# Exploring a nanobody interface with a Pseudopedobacter GIN domain protein

The starting design is a 119-residue nanobody, modelled with all three CDRs against strands and adjoining loops of its target, a putative auto-transporter adhesin head GIN domain-containing protein from Pseudopedobacter.

Target sequence: MRYIIRMIMIALLLSSCTKDVVRGEGPIESVLRTDDIAGTFNTIRINGEADIYISYGTTKRLELQAYRNLLPLFETRIQGEKLILEYKDGHRIRNNNIKIYLTVSFLPNIEVNGNCKVRFTNDFPFQDGLYAEINGSGDIYYPQGDIKNTRFSINGSGDINAVDLNSVESTVNISGSGDVKVSVSEKLKVNISGSGKVFYKGRPLVEQHLSGSGKIISL

Starting nanobody: QVQLVESGGGLVQAGGSLRLSCAASGSIDNVLSTGWYRQAPGKQRELVATIFDHDVTNYADSVKGRFTISRDNAKNTVYLQMNSLKPEDTAVYYCRHFIDLSGSIRAYWGQGTQVTVSS

Modelled complex:
Amino acid sequence: MRYIIRMIMIALLLSSCTKDVVRGEGPIESVLRTDDIAGTFNTIRINGEADIYISYGTTKRLELQAYRNLLPLFETRIQGEKLILEYKDGHRIRNNNIKIYLTVSFLPNIEVNGNCKVRFTNDFPFQDGLYAEINGSGDIYYPQGDIKNTRFSINGSGDINAVDLNSVESTVNISGSGDVKVSVSEKLKVNISGSGKVFYKGRPLVEQHLSGSGKIISL
Amino acid sequence: QVQLVESGGGLVQAGGSLRLSCAASGSIDNVLSTGWYRQAPGKQRELVATIFDHDVTNYADSVKGRFTISRDNAKNTVYLQMNSLKPEDTAVYYCRHFIDLSGSIRAYWGQGTQVTVSS
């Protein structure tokens, strides 16, 4: 009895840990998911691999573009003031080509868990604060703008390019080998563990804590 | 460096039409978005229309149904068709491209073109 229960438990755990492999194929299609963003959110969390284009506009819009067989597997939902963007559990995606087009009236905070490219495609209004976090190898490319306070964190090898995003104060945390570019007028706080680099424009007071071979470079 | 040249402005009577052009010095294939902005005397510059690289458009409420933004990649040009013009549309109109330059998003302004709508 005890060994049979353990074997069943191990088999169930192994079965629950396996993922079906789905290869993207067929025609490329677009689908509107605007109803999924009717609620309130301030943060976008992207889990896995995706390209996302975030645009300012007065009318909300969420559009996905991918191989037709991938679209039903991709979830878009609001949870705890975060817009969650990810493939459904239980699938490993091959030949992934998902592109996400989001239009909002504010500059969202960004959380990337994986290998996502995030681009902001036009001007956003002034905003007091902004944070972004990359866990993995994703990249975030900010346009020109004015944000009073910024906080950027990288855990891995991703990059954040905010050199055209003018801030008063910025905090940058890097664990790994990723790079961050910022423009800061008054105060820049940098913590690096590893070999990552922070590049900055402006003449801020710089407070730094470096562990490893990381560097801070004035542009 | 990308250069943008607006044209097509001028004097028109209320109810008339104008088509503005924003010609780029090179290919617009790497343009993520183009906005048309306007600035009336004594007022702040305001966005009136945007077109994105996937042909989605967005319009200010004041121009919806009257203005249409479009692009022609073969001519490296973005257009603003302005119909049913009103005196309050009088402004200098500017185009602005957002361009992806190898992970850097750069924005460029044109020089502006005057639109004057008489009553």
């Amino acid at each position: 009895m005890r060994y049979i229960i353990r074997m069943i438990m191990i088999a169930l755990l192994l079965s629950s840990c396996t993922k079906d492999v789905v290869r993207g194929e067929g025609p490329i299609e677009s689908v509107l998911r605007t109803d999924d963003i009717a609620g309130t959110f301030n943060t976008i969390r992207i889990n896995g691999e995706a390209d996302i284009y975030i645009s300012y506009g007065t009318t909300k819009r969420l559009e996905l573009q991918a191989y037709r067989n991938l679209l039903p597997l991709f979830e878009t939902r609001i949870q705890g003031e975060k817009l969650i963007l990810e493939y459904k559990d239980g699938h490993r995606i091959r030949n992934n080509n998902i592109k996400i087009y989001l239009t909002v009236s504010f500059l969202p905070n960004i959380e990337v868990n994986g290998n996502c490219k995030v681009r902001f495609t036009n001007d956003f209004p002034f905003q007091d604060g902004l944070y972004a976090e990359i866990n993995g190898s994703g990249d975030i490319y900010y346009p020109q703008g004015d944000i009073k306070n910024t906080r950027f964190s990288i855990n891995g090898s991703g990059d954040i390019n905010a050199v055209d995003l003018n801030s008063v104060e910025s905090t940058v945390n890097i664990s790994g080998s990723g790079d961050v570019k910022v423009s800061v007028s008054e105060k820049l706080k940098v913590n690096i563990s590893g070999s990552g680099k922070v590049f900055y424009k402006g003449r801020p007071l710089v407070e730094q804590h470096l562990s490893g071979s990381g560097k801070i470079i004035s542009l | 460096q990308v250069q943008l040249v607006e044209s097509g402005g001028g004097l028109v009577q209320a109810g008339g039409s104008l088509r503005l052009s924003c010609a780029a010095s090179g290919s617009i294939d790497n343009v993520l978005s183009t906005g048309w902005y306007r600035q009336a005397p004594g007022k702040q510059r305001e966005l009136v229309a945007t077109i994105f690289d996937h042909d989605v458009t967005n319009y200010a409420d004041s121009v919806k149904g009257r203005f249409t933004i479009s692009r022609d990649n073969a001519k490296n040009t973005v257009y603003l068709q302005m119909n049913s013009l009103k005196p309050e549309d009088t402004a200098v109109y500017y185009c602005r491209h957002f361009i992806d330059l190898s992970g850097s998003i750069r924005a460029y302004w044109g020089q502006g073109t005057q639109v004057t709508v008489s009553s």

All structures and binding outcomes here are computed, not measured. Residues are numbered sequentially along each chain, without an antibody scheme.

In CDR1, Leu32 rests on target Tyr53 and Thr121. In CDR2, Phe52 covers target Ser55, Thr121 and Asn122, and His54 meets target Tyr101. CDR3 supplies charge pairs, with Arg96, Asp100 and Arg106 forming salt bridges to target Asp123, Arg119 and Asp164, respectively. Each mutant is built on and compared with the current lead, the best design so far.

## CDR2 and the neighbouring loops

The mutant Phe52Tyr/Arg96Phe/Gly103Glu/Arg106Thr ranks far lower than the starting design. It adds a hydroxyl to the CDR2 ring and an acid near target Tyr141, while removing the CDR3 arginines that pair with target Asp123 and Asp164. Lost charge complementarity is a plausible cause, but the mutant cannot be placed reliably on the target, and no substitution can be singled out.

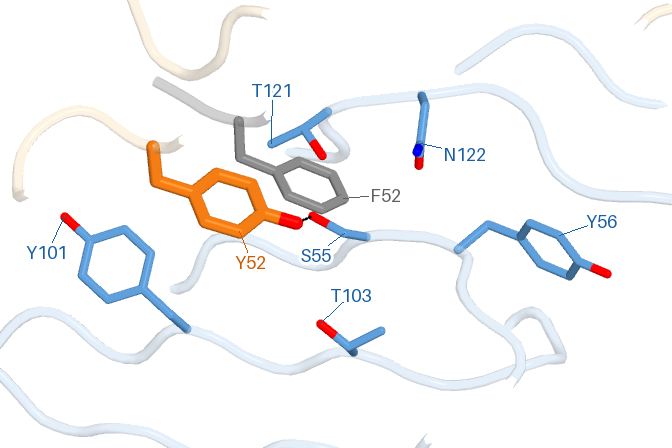
Phe52Tyr near target Ser55, Thr121 and Asn122, with the old side chain gray, the new one orange and target residues blue. Here and below, any dashes link polar atoms that lie close in one sampled model; some don't hold up in repeat predictions, and the text doesn't count them.

Predicted affinity decreases sharply with Phe52Lys/His54Leu/Arg106Lys/Ala107Ser. CDR2 gives up the rings lying against target Ser55, Thr121, Asn122 and Tyr101. The CDR3 changes look milder, since position 106 keeps its charge and Ala107 has no stable contact, but no dependable complex emerges to confirm that reading.

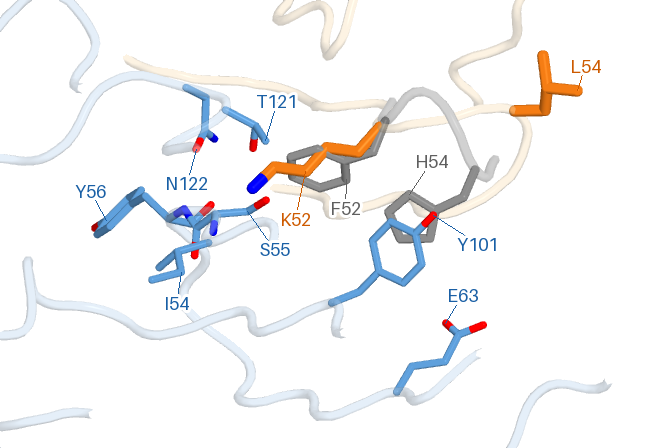
Phe52Lys and His54Leu, overlaid on the earlier pose, with target Ser55, Glu63, Tyr101 and Thr121.

On its own, His54Leu is predicted to be strongly deleterious. The histidine lies against target Tyr101, and with leucine the nanobody has no well-defined placement. This version of CDR2 may depend on the flat shape or polarity of the imidazole ring.

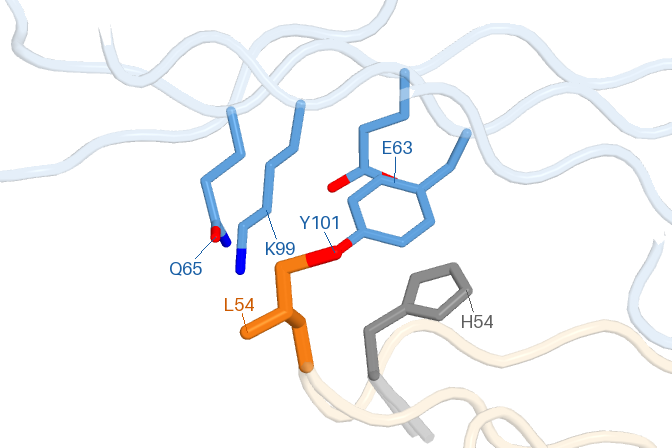
His54Leu beside target Glu63, Gln65, Lys99 and Tyr101.

With Leu32Ile/Ser33Leu/Asp55Gly/Val56Gly, predicted binding is greatly improved, and this mutant becomes the current lead. In CDR1, Ile32 keeps the contact with target Tyr53. Position 33 exchanges a hydrogen bond to the backbone of target Thr121 for leucine packing across Ser55, Thr121 and Asn122. In CDR2, position 55 stays free of the target, and Gly56 only grazes target Arg61, where valine had packed.

The neighbours adjust too. Binder Phe52 shifts from target Thr121 to Tyr101, while binder Asp53 and His54 gain hydrogen bonds to target Tyr101 and Glu63, respectively. Hydrogen bonds from binder Tyr37 to target Asp123 and from binder Arg96 to target Gln144 disappear. Leucine may fill the surface better while the glycines let CDR2 resettle, although their contributions cannot be separated.

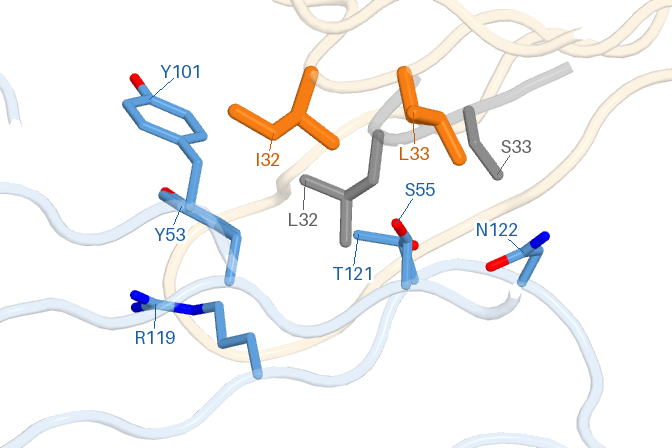
Leu32Ile and Ser33Leu with target Tyr53, Ser55, Thr121 and Asn122.

## Beside target Asn122 and Asp123

Thr50Asp brings a large decrease in predicted affinity. This CDR2 threonine only brushes target Asn122, yet the mutant yields no trustworthy complex. So light a contact explains little, though a carboxylate may be costly to shield from water here without a positive partner.

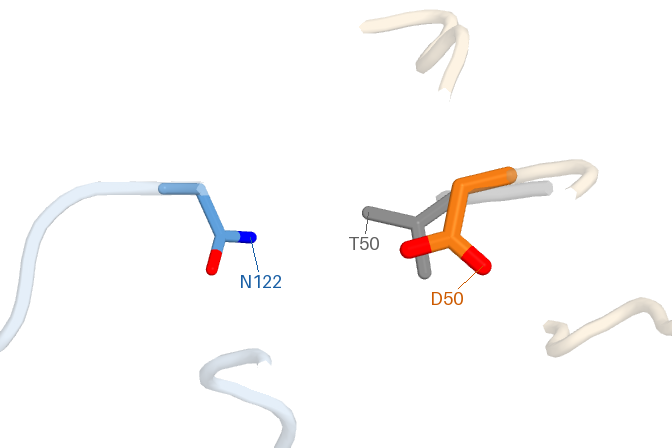
Thr50Asp next to target Asn122.

In CDR3, Arg96Thr reduces predicted binding. Arginine forms a salt bridge with target Asp123, whereas the short, neutral threonine makes no lasting contact. A new hydrogen bond from framework Tyr37 to target Asn122 apparently does not make up the difference.

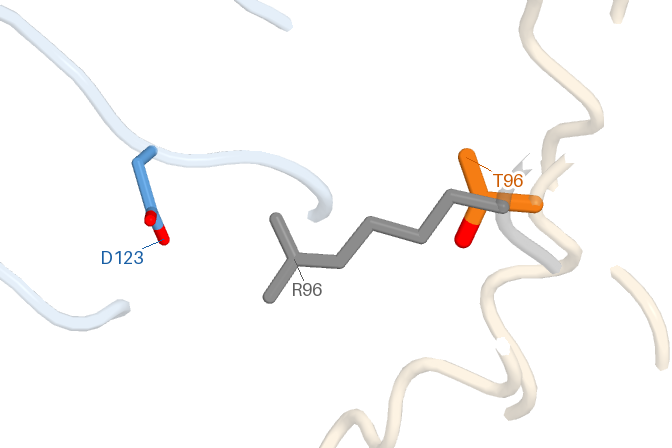
Arg96Thr with target Asp123.

## Around target Tyr101, and the interface rim

His54Leu, now made in the current lead, increases predicted affinity and is carried forward. Leucine loses the histidine's hydrogen bond to target Glu63, but still lies against Glu63 and Tyr101 and also reaches Gln65. Binder Asp53 gains packing against target Tyr101, as does binder Asn58 against target Gly57.

The same substitution ranks far lower in the starting design. The intervening CDR1 and CDR2 changes probably position the loop so that a nonpolar side chain can spread over these strands. A substitution's predicted effect can therefore reverse when its surroundings change.

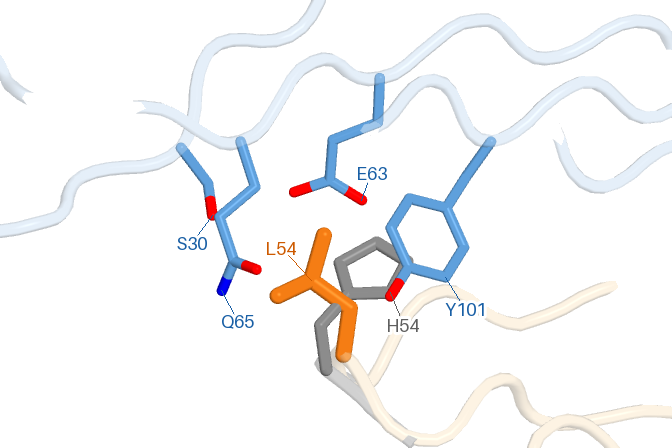
His54Leu among target Ser30, Glu63, Gln65 and Tyr101.

The CDR2 combination Thr50Ala/Asp53Glu/Tyr59His ranks far below the current lead. It shortens the residue beside target Asn122, lengthens the acid that hydrogen-bonds to target Tyr101, and replaces a tyrosine whose backbone bonds to target Thr58. Even a charge-preserving change can misalign a hydrogen bond, but with no reliable structure the cause stays open.

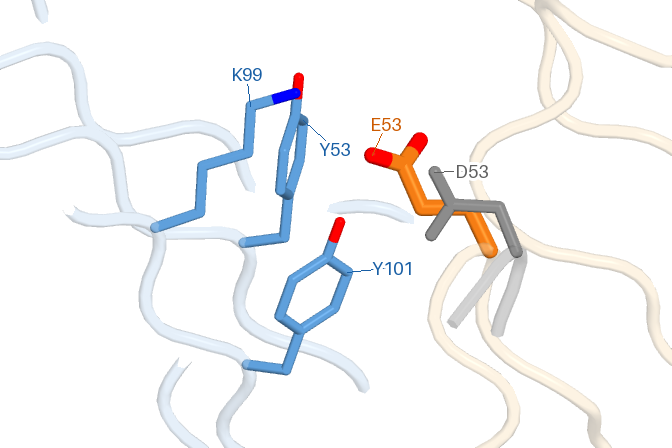
Asp53Glu, overlaid on the earlier pose, with target Tyr53, Lys99 and Tyr101.

Arg106Lys is predicted to be neutral. Although this CDR3 arginine pairs with target Asp164 in the starting design, it has no persistent partner in the current lead, and lysine finds none either.

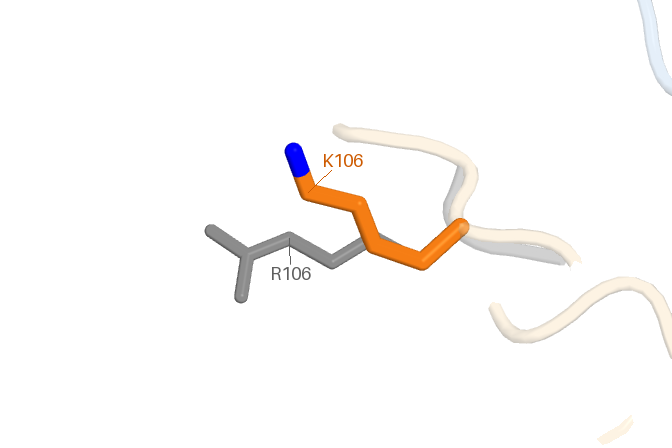
Arg106Lys, with no target residue near enough to draw.

For Ile32Gln/Gly56Leu/Tyr59Arg/Arg96Leu, predicted binding is greatly reduced. A polar amide replaces the isoleucine lying on target Tyr53 and Tyr101, bulk is added near target Arg61 and Glu63, a charge appears near target Thr58, and the partner of target Asp123 is removed. Any of these could contribute, and the mutant's bound arrangement is uncertain.

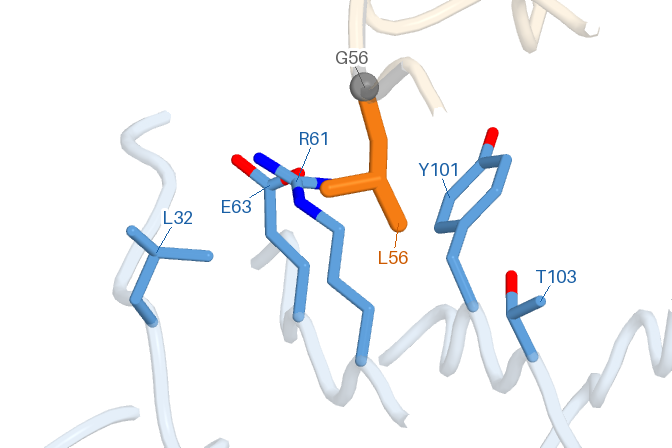
Gly56Leu, superimposed on the earlier pose, near target Arg61, Glu63 and Tyr101.

## CDR3, CDR1 and the target's Thr121 loop

Phe98Gly leaves predicted binding essentially unchanged. The CDR3 ring covers target Thr121 and Asn122, whereas glycine hardly reaches Thr121. Binder Arg96 leaves its salt bridge to hydrogen-bond with the backbone of target Thr121 and rest on Asn122, and binder Ile105 also meets Thr121. This rearrangement may compensate for the missing ring. The current lead retains Phe98.

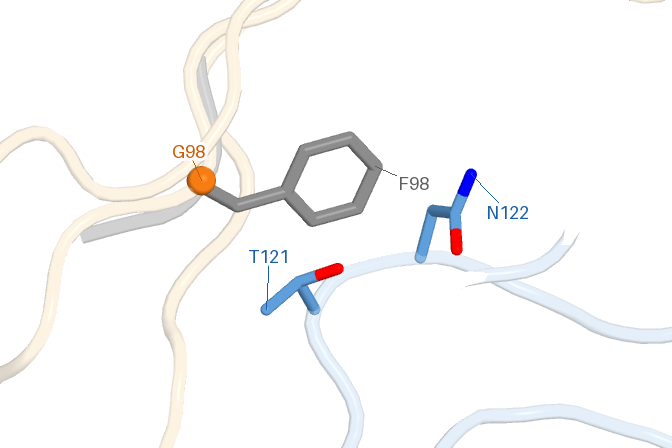
Phe98Gly beside target Thr121 and Asn122.

The Arg96Trp mutant ranks lower. Tryptophan lies against target Thr121 and Asn122 but cannot form the salt bridge to Asp123, and binder Leu33 loses its contacts with target Ser55 and Asn122. Gains elsewhere, including binder Phe98 against target Tyr53, seem insufficient. With both a small and a large neutral replacement falling short, arginine's reach and polar, charged tip appear to suit this loop.

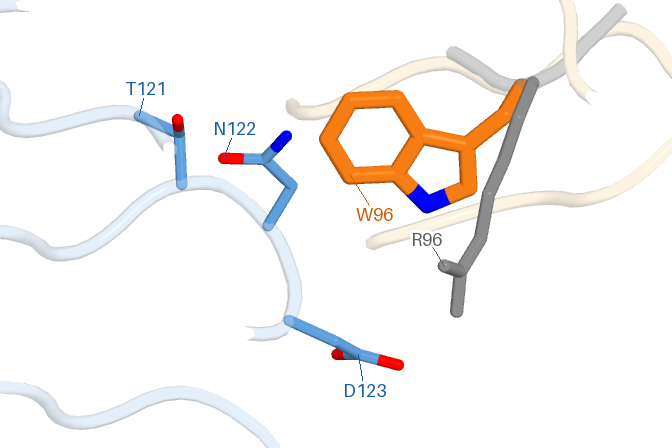
Arg96Trp with target Thr121, Asn122 and Asp123.

Predicted affinity holds about steady with Asp29Ser. Neither side chain engages the target consistently from this CDR1 position. Binder Ile105 picks up contacts with target Tyr141 without evident benefit, and the substitution is not kept.

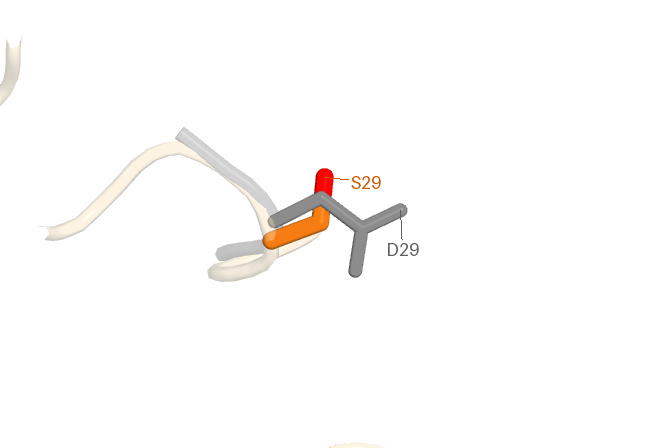
Asp29Ser, with no target residue close enough to show.

Leu33Ala/Thr50Ile/Tyr59His is predicted to be highly deleterious. Alanine removes most of the side chain spanning target Ser55, Thr121 and Asn122, isoleucine adds nonpolar bulk beside Asn122, and histidine alters the residue next to target Thr58. Lost packing is a reasonable suspect, but no convincing complex is obtained, and every mutant that alters binder position 50 or 59 ranks far lower.

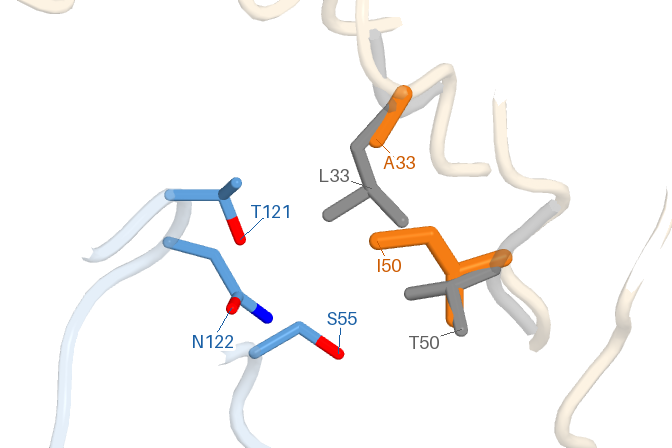
Leu33Ala and Thr50Ile, overlaid on the earlier pose, with target Ser55, Thr121 and Asn122.

## Target Tyr53, Tyr101 and Arg119

Phe52Thr/Asp53Val/Asp100Leu ranks higher and becomes the current lead. Thr52 gives up the ring's packing on target Ser55 and Tyr101 and merely skims Glu63. Val53 stays against target Tyr101 without the aspartate's hydrogen bond. In CDR3, Leu100 lies along target Arg119, replacing a salt bridge to that residue and a hydrogen bond to target Tyr53. Binder Ile105 now meets that tyrosine, and binder Ile32 gains target Thr121.

Tyrosine rings and the arginine stem offer nonpolar surface, and covering it with aliphatic groups may avoid the cost of stripping water from carboxylates. The predicted gain, however, belongs to the three substitutions together.

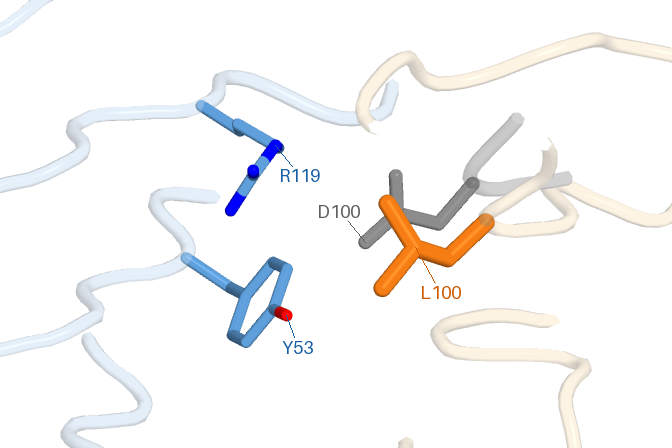
Asp100Leu with target Tyr53 and Arg119.

With Ile32Trp, predicted affinity decreases steeply. Isoleucine fits against target Tyr53 and Thr121, while the tryptophan mutant has no dependable placement. The much larger indole probably crowds this part of the CDR1 interface.

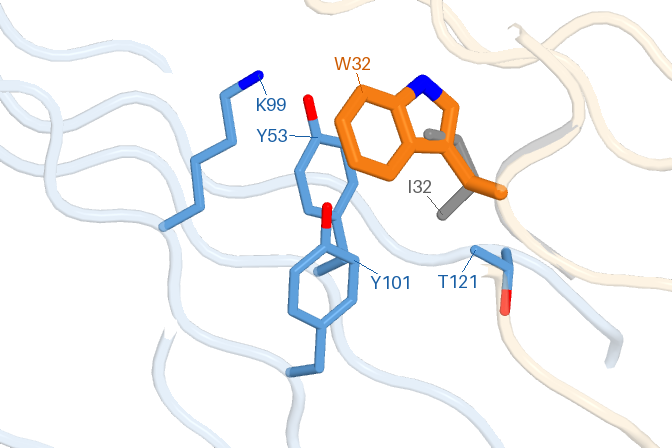
Ile32Trp, superimposed on the earlier pose, among target Tyr53, Lys99, Tyr101 and Thr121.

## The interface as a whole

The best design overall carries Leu32Ile/Ser33Leu/Phe52Thr/Asp53Val/His54Leu/Asp55Gly/Val56Gly/Asp100Leu. It ranks far higher than the starting nanobody, and its interface is predicted with confidence.

Final nanobody: QVQLVESGGGLVQAGGSLRLSCAASGSIDNVILTGWYRQAPGKQRELVATITVLGGTNYADSVKGRFTISRDNAKNTVYLQMNSLKPEDTAVYYCRHFILLSGSIRAYWGQGTQVTVSS

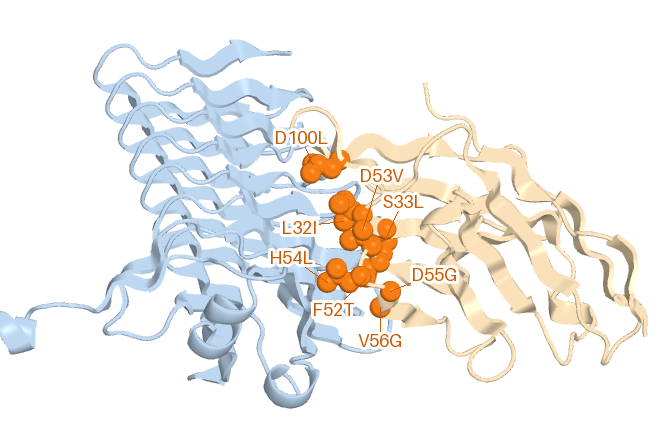
The final complex, with the target pale blue, the binder pale orange and side chains that differ from the start as orange spheres.

The predictions favor medium-sized aliphatic side chains across this target face. Binder Ile32 sits on target Tyr53 and Thr121, and Leu33 spans target Ser55, Thr121 and Asn122. Val53 and Leu54 cover target Tyr101, while Leu100 and Ile105 lie against target Arg119. Of these, only Leu54 has an individually isolated benefit, seen with Ile32, Leu33, Gly55 and Gly56 already present.

Polar contacts complete the modelled interface. Binder position 96 favors arginine, facing target Asp123, while binder Asn58, the Tyr59 backbone and framework Lys64 hydrogen-bond to the target's Thr58–Thr59 loop. Binder positions 29, 98 and 106 tolerate the single substitutions tried. The predictions argue against tryptophan at binder position 32, aspartate at 50 and neutral replacements for Arg96, and, less certainly because the evidence comes from combinations, against shrinking Leu33 or replacing Tyr59.